Target, a DUF3783 domain-containing protein from Eubacteriales: MFLFPIRVTVRGTEKKKEIIMRESILLMNFKDKKQLKGIQMTAFLLKLKIRMVEEKDFLQPLGYLAGVEGIEPSDEVFQGEAPEHEILVFAGVPDAKLQRMLAEMRKNGIKKVDHKAILTPTNVHWNTIELYEELDKEHQAIKKGQQAHEGSSPEENA

Starting design, an 82-residue minibinder: NEDEDGLLKGYSAALVRDLFEFAQEEGDPNLVRRVARVAFEEAYDVEKVYRLLSRALDPEHPESRAILDEAYRREVAARAAQ

The site on the target comprised a helical face (Lys37, Gln40, Met41, Phe44, Leu45), loop residues Arg22, Lys47 and Leu48, and strand residues Lys49, Ile50 and Arg51. The binder met it with an N-terminal loop and helices 1 and 2. All structures and binding effects described here were computed, and none was measured. Each step was compared with the template, the best design up to that point.

Step 1 applied Tyr11Asp, Leu15Ile and Val35Tyr to the starting design, and the variant was predicted to bind far more weakly. No reliable pose emerged. Binder Tyr11, in the loop, had rested against target Phe44, Leu48 and Ile50 and hydrogen-bonded to Arg22 and the Leu48 backbone. Binder Leu15 (helix 1) had lain against target Gln40 and Ile50, and binder Val35 (helix 2) against target Met41 and Phe44. A small, charged aspartate probably could not replace the ring, and tyrosine may have crowded position 35, but the edits were not separated.

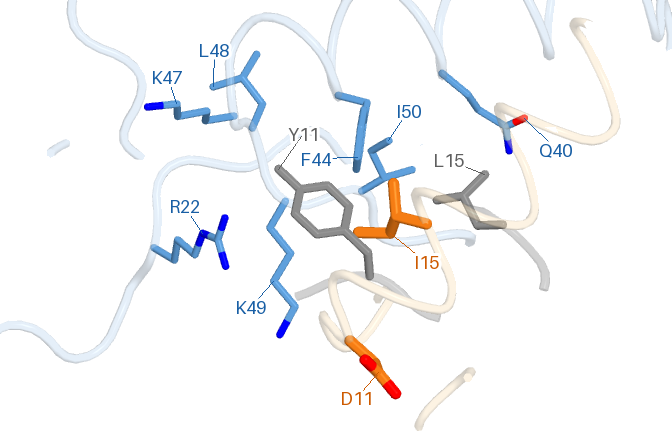
Tyr11Asp and Leu15Ile, laid onto the template's pose near target Arg22, Gln40, Phe44, Leu48 and Ile50, with old side chains gray, new ones orange and target residues blue. In every panel, a dashed line is a polar contact in that particular model; some don't hold up in repeat predictions, and the text doesn't count them.

Step 2 combined Glu4Asn in the loop with Val16Gly in helix 1, and predicted binding was much weaker. Position 4 had no stable target contact before or after, and binder Val16 had only grazed target Phe44. However, binder Leu15 lost target Gln40, and binder Leu31 (helix 2) lost target Met41. Glycine favors helices poorly and may have loosened helix 1, although a role for Asn4 was not excluded.

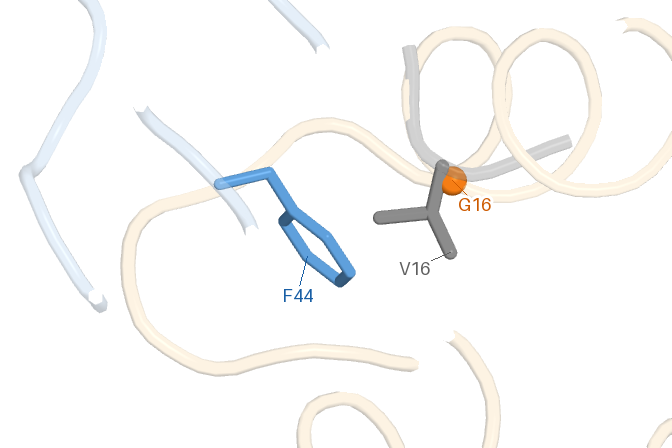
Val16Gly beside target Phe44.

Step 3 introduced Tyr11Gln, Leu31Phe and Glu41Lys, giving a design predicted to bind far more weakly. Its pose could not be placed with confidence. The edits removed the ring at 11, enlarged the side chain that had touched target Met41, and reversed the charge of binder Glu41 (helix 2), which had formed a salt bridge with target Lys47. Charge repulsion and lost aromatic packing were both plausible causes.

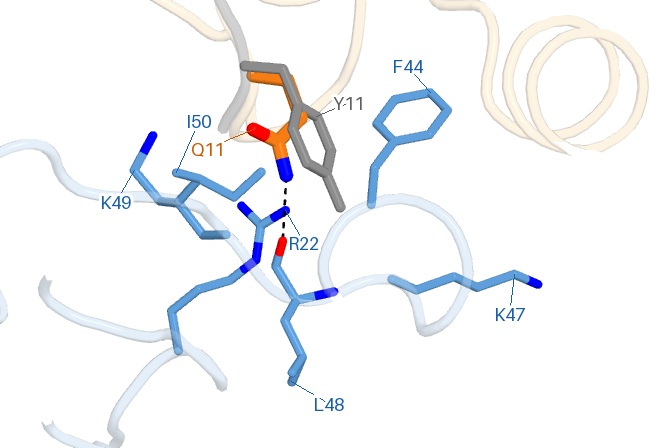
Tyr11Gln with target Arg22, Phe44, Leu48 and Ile50.

In step 4, Leu15Phe, Glu41Phe and Glu42Asp together greatly weakened predicted binding. Binder Phe15 still reached target Gln40 and Ile50, but Phe41 had no lasting contact. Binder Asp42, also in helix 2, stayed against target Lys47 but lacked the salt bridge that Glu42 had made with target Arg22, perhaps because it was shorter. The pose shifted: binder Phe22 gained target Gly38, while binder Leu8, Lys9 and Tyr11 lost target Phe44, Arg22 and Leu48, respectively. The acidic pair may have helped to hold the binder in register.

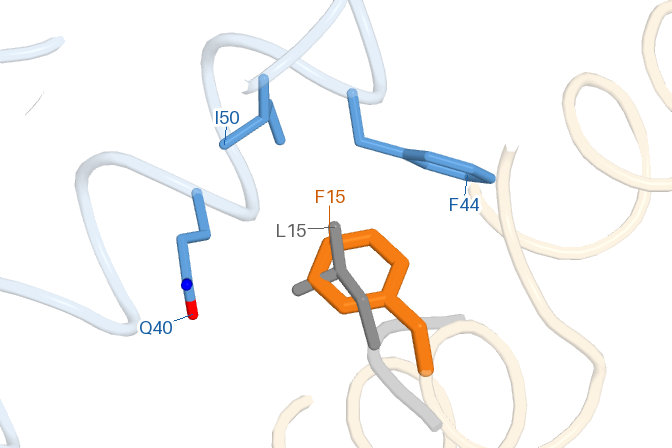
Leu15Phe with target Gln40, Phe44 and Ile50.

Step 5 made the single edit Glu41Tyr, and the variant was predicted to bind more weakly. Tyrosine still lay against target Lys47 but could not form the salt bridge. This suggested that the negative charge mattered, in keeping with the losses when lysine or phenylalanine had occupied this position alongside other edits.

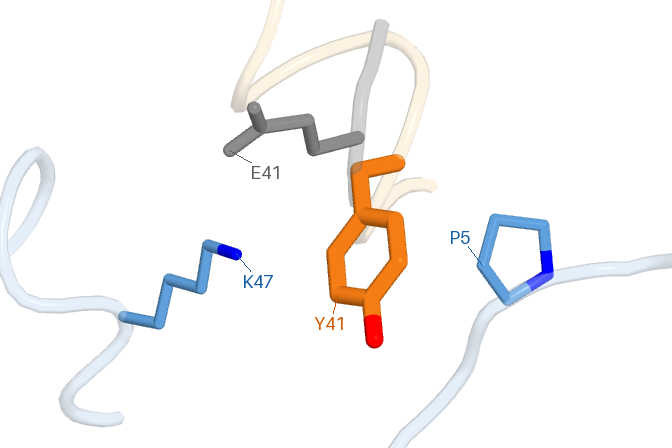
Glu41Tyr near target Pro5 and Lys47.

Step 6 paired Glu21Arg in helix 1 with Arg37Gln in helix 2. The design was predicted to bind more tightly and became the template. Neither binder position engaged the target consistently before or after, so the contacts did not explain the gain. Altered surface charge or helix stability might have contributed.

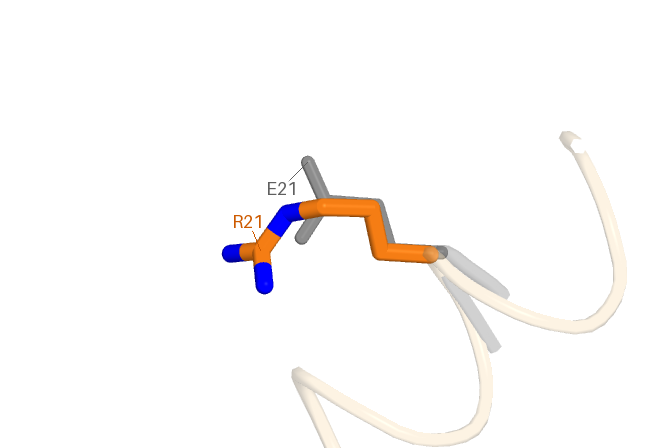
Glu21Arg, with no target residue close enough to be drawn.

Step 7 brought Leu8Phe and Val35Asn, and predicted binding fell steeply. Binder Leu8 had touched target Phe44, whereas Phe8 found no regular partner. Binder Asn35 kept target Phe44 but lost Met41. The pose moved, and packing was lost between binder Tyr11, Leu15 and Glu41 and target Ile50, Gln40 and Lys47, respectively. A polar amide probably suited the hydrophobic surface at Met41 and Phe44 poorly, although this step alone could not assign the loss.

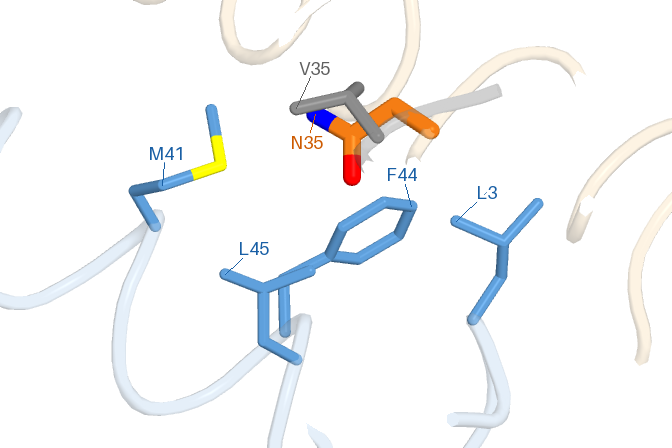
Val35Asn with target Leu3, Met41, Phe44 and Leu45.

With Ala66Asp in step 8, the design was predicted to bind far more tightly, and it replaced the template. Position 66, in helix 4, made no persistent target contact as either residue. Elsewhere, binder Val16 settled against target Phe44 and binder Leu19 against target Lys37. The salt bridge from binder Asp3 to target Lys49, present in the starting design, reappeared, while one from binder Asp18 to target Lys37 disappeared. The effect was evidently indirect, possibly through helix arrangement or added negative charge opposite a lysine-rich site.

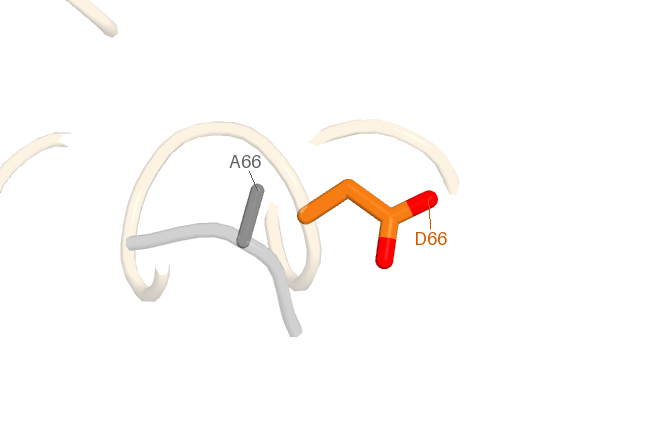
Ala66Asp, with no target residue near enough to be shown.

Step 9 tested Leu8Phe alone and left predicted binding essentially unchanged, so the template was retained. In this background neither side chain held a target contact. Binder Asp3 lost its bridge to target Lys49, and binder Leu19 lost target Lys37, at no apparent cost. This pointed toward Val35Asn as the cause of the loss in step 7, although the template had changed in between.

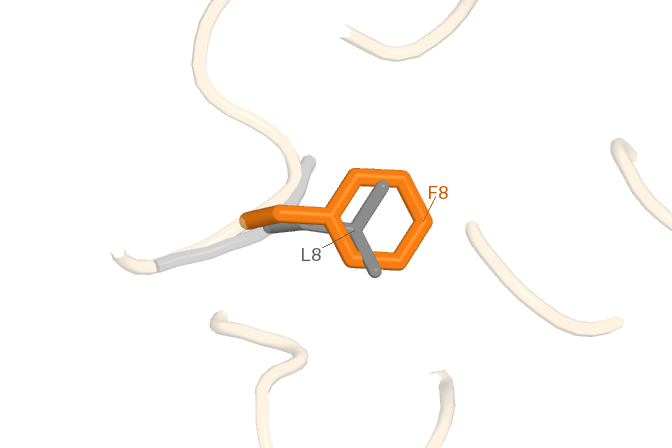
Leu8Phe, with no target residue within drawing range.

In step 10, Val38Thr was predicted to bind about as tightly as the template and was not adopted. Binder Val38, in helix 2, had touched target Phe44, Leu45 and Lys47. Threonine retained only Phe44, and the bridge from binder Asp3 lapsed again. Its valine-like branched shape may have preserved enough packing despite the hydroxyl group.

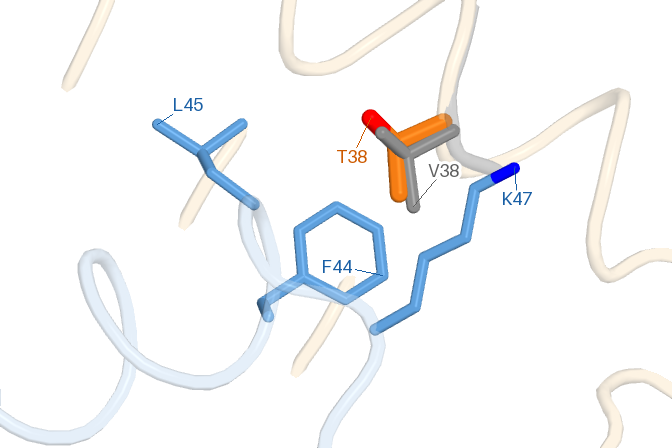
Val38Thr with target Phe44, Leu45 and Lys47.

Step 11, Ala14Lys, made no appreciable difference to predicted binding, and the template stood. This helix 1 position had no stable contact with either side chain, which probably left room for lysine. The bridge from binder Asp3 to target Lys49 was once more lost without penalty, suggesting that it contributed little.

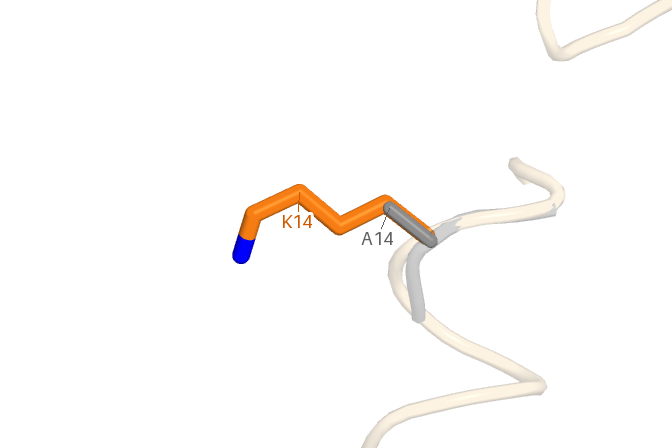
Ala14Lys, with no target residue close enough to appear.

Step 12 placed Leu15Ala, Leu19Met and Ala23Val in helix 1, and the result was predicted to bind much more weakly. Binder Ala15 no longer reached target Gln40 or Ile50. Binder Met19 kept target Gln40, Met41 and Phe44 but not Lys37. Binder Val23 pressed on target Met41, which alanine had only brushed, while binder Phe22 lost both that residue and Lys37. Binder Glu2 replaced Asp3 opposite target Lys49. A gap at 15 or crowding at 23 could each have accounted for the decline.

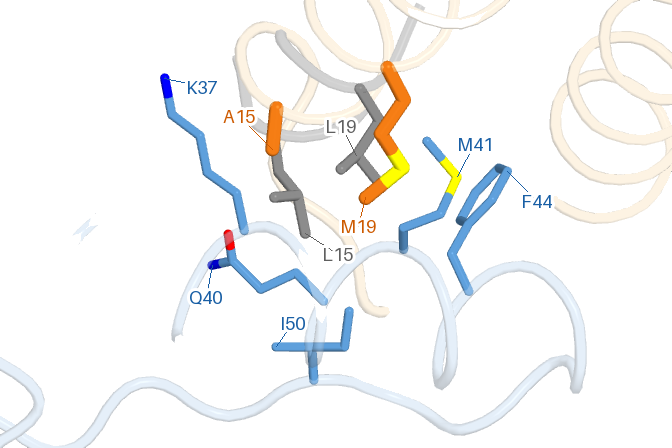
Leu19Met and Leu15Ala with target Lys37, Gln40, Met41, Phe44 and Ile50.

Step 13 combined Leu8Phe, Phe22Leu and Lys48Ala. Tighter binding was predicted, and all three edits were carried into the template. Binder Leu22 kept the contact with target Met41 but not that with Lys37, which binder Leu19 also lost. Binder positions 8 and 48 (helix 3) had no firm target contact before or after. Because Leu8Phe alone had been neutral, the gain more likely involved the other edits. Leucine may have fitted Met41 better, or removing a positive charge may have helped, but the contacts did not settle this.

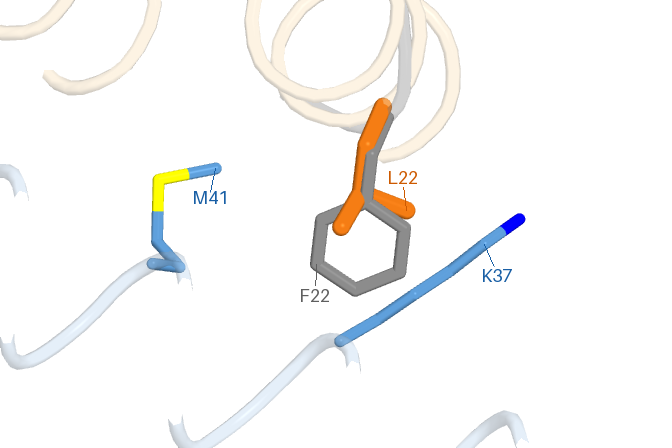
Phe22Leu with target Lys37 and Met41.

In step 14, Arg34Val yielded a design predicted to bind more weakly. Both side chains at this helix 2 position touched target Leu45, but binder Val38 lost its own contact there. That contact had been dispensable in step 10, so it was an incomplete explanation. Arginine's long aliphatic stem may have covered Leu45 better, and valine is also less favorable in a helix.

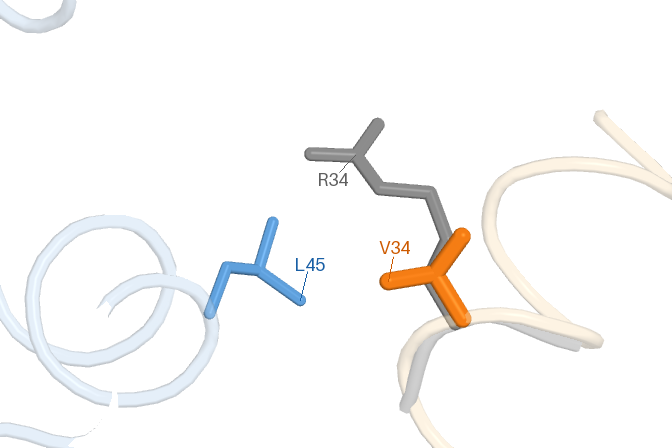
Arg34Val beside target Leu45.

Step 15 joined Leu19His with Glu42Asn, and predicted binding was far weaker. The variant had no dependable pose. Binder Leu19 had spanned target Gln40, Met41 and Phe44, a largely nonpolar surface that histidine probably suited poorly. Asparagine at 42 lacked the charge needed for the salt bridge to target Arg22. Either edit, or both, could have been responsible.

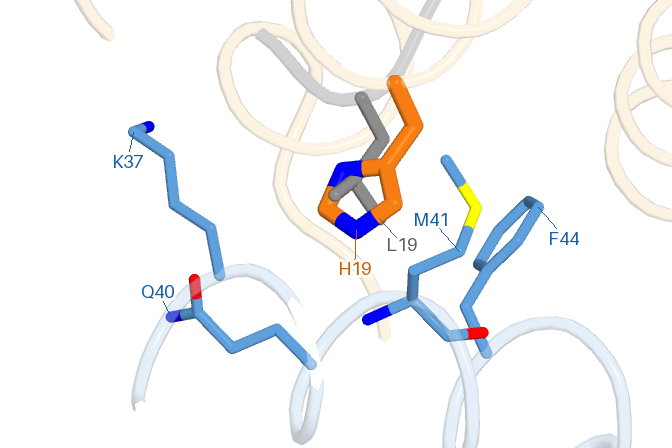
Leu19His with target Lys37, Gln40, Met41 and Phe44.

Step 16 comprised Val16Met and Arg34Gln, which sharply reduced predicted binding. Binder Met16 remained against target Phe44, but binder Gln34 scarcely reached target Leu45, and binder Tyr11 lost its packing against target Lys49. As in step 14, a shorter residue at 34 may have covered Leu45 less well. The larger loss here could also have reflected the extra bulk of methionine.

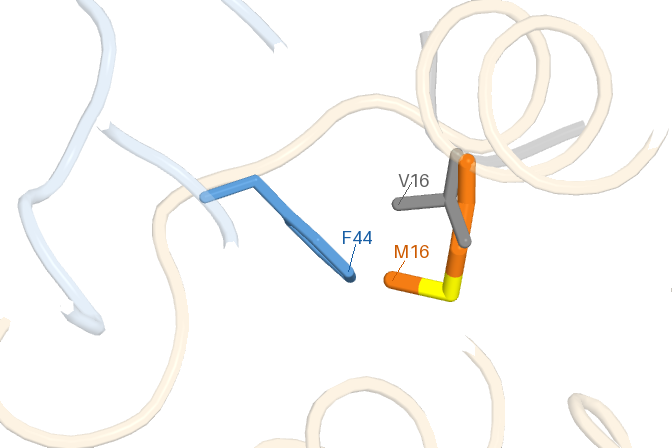
Val16Met beside target Phe44.

In step 17, Gly10Gln was predicted to bind about as well as the template and was not kept. Binder Gly10, in the loop, had made a backbone-to-backbone hydrogen bond with target Ile50. Glutamine instead hydrogen-bonded to the backbone of target Lys47 and lay against Lys49. Binder Lys9 lost its backbone hydrogen bond to target Arg22, and binder Tyr11 lost target Lys49. The new contacts appeared to offset the old.

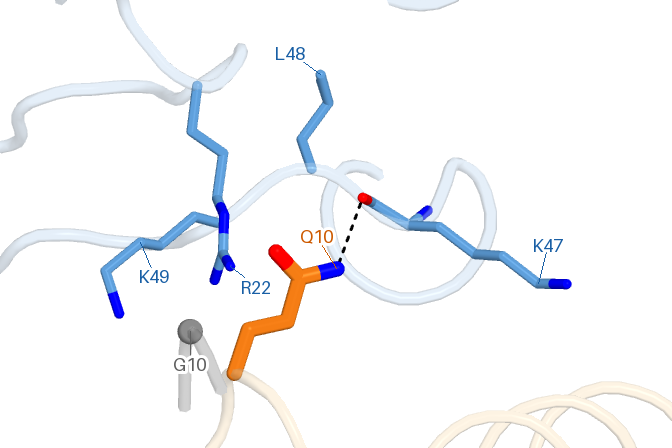
Gly10Gln with target Arg22, Lys47, Leu48 and Lys49.

The best design overall was that of step 13: NEDEDGLFKGYSAALVRDLFRLAQEEGDPNLVRRVAQVAFEEAYDVEAVYRLLSRALDPEHPESRDILDEAYRREVAARAAQ

It carried Leu8Phe, Glu21Arg, Phe22Leu, Arg37Gln, Lys48Ala and Ala66Asp, had a confidently modelled interface, and was predicted to bind far more tightly than the starting design.

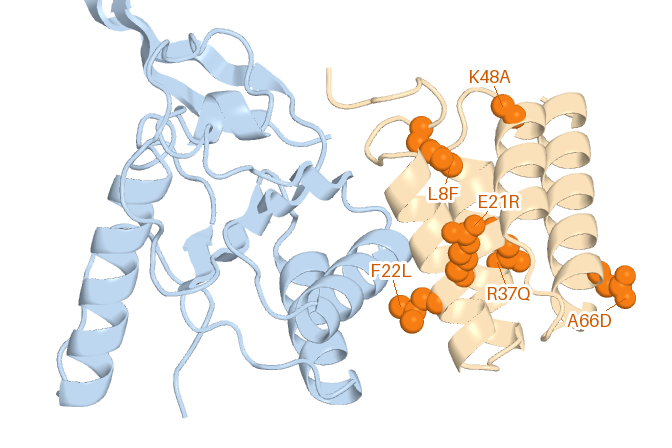
The final complex, with the target pale blue, the binder pale orange and side chains that differ from the start as orange spheres.

Overall, the predictions favored hydrophobic coverage of target Met41, Phe44 and Ile50, supplied by binder Tyr11 and aliphatic residues at 15, 16, 19, 22, 31 and 35. They also favored the long arginine at binder position 34, over target Leu45, and glutamates at binder positions 41 and 42, opposite target Lys47 and Arg22. Binder positions 8, 10, 14 and 38 each tolerated the substitution tested there alone. Apart from Phe22Leu, the retained edits lay at positions without stable target contacts, so the rest of the binder also appeared to matter.

The predictions disfavored removing the acid at 41 or shortening Arg34 to valine, both shown by single edits. On the less direct evidence of combined edits, they also argued against losing the ring at 11, placing polar residues at 19 or 35, truncating 15 or 16, and shortening or neutralizing Glu42.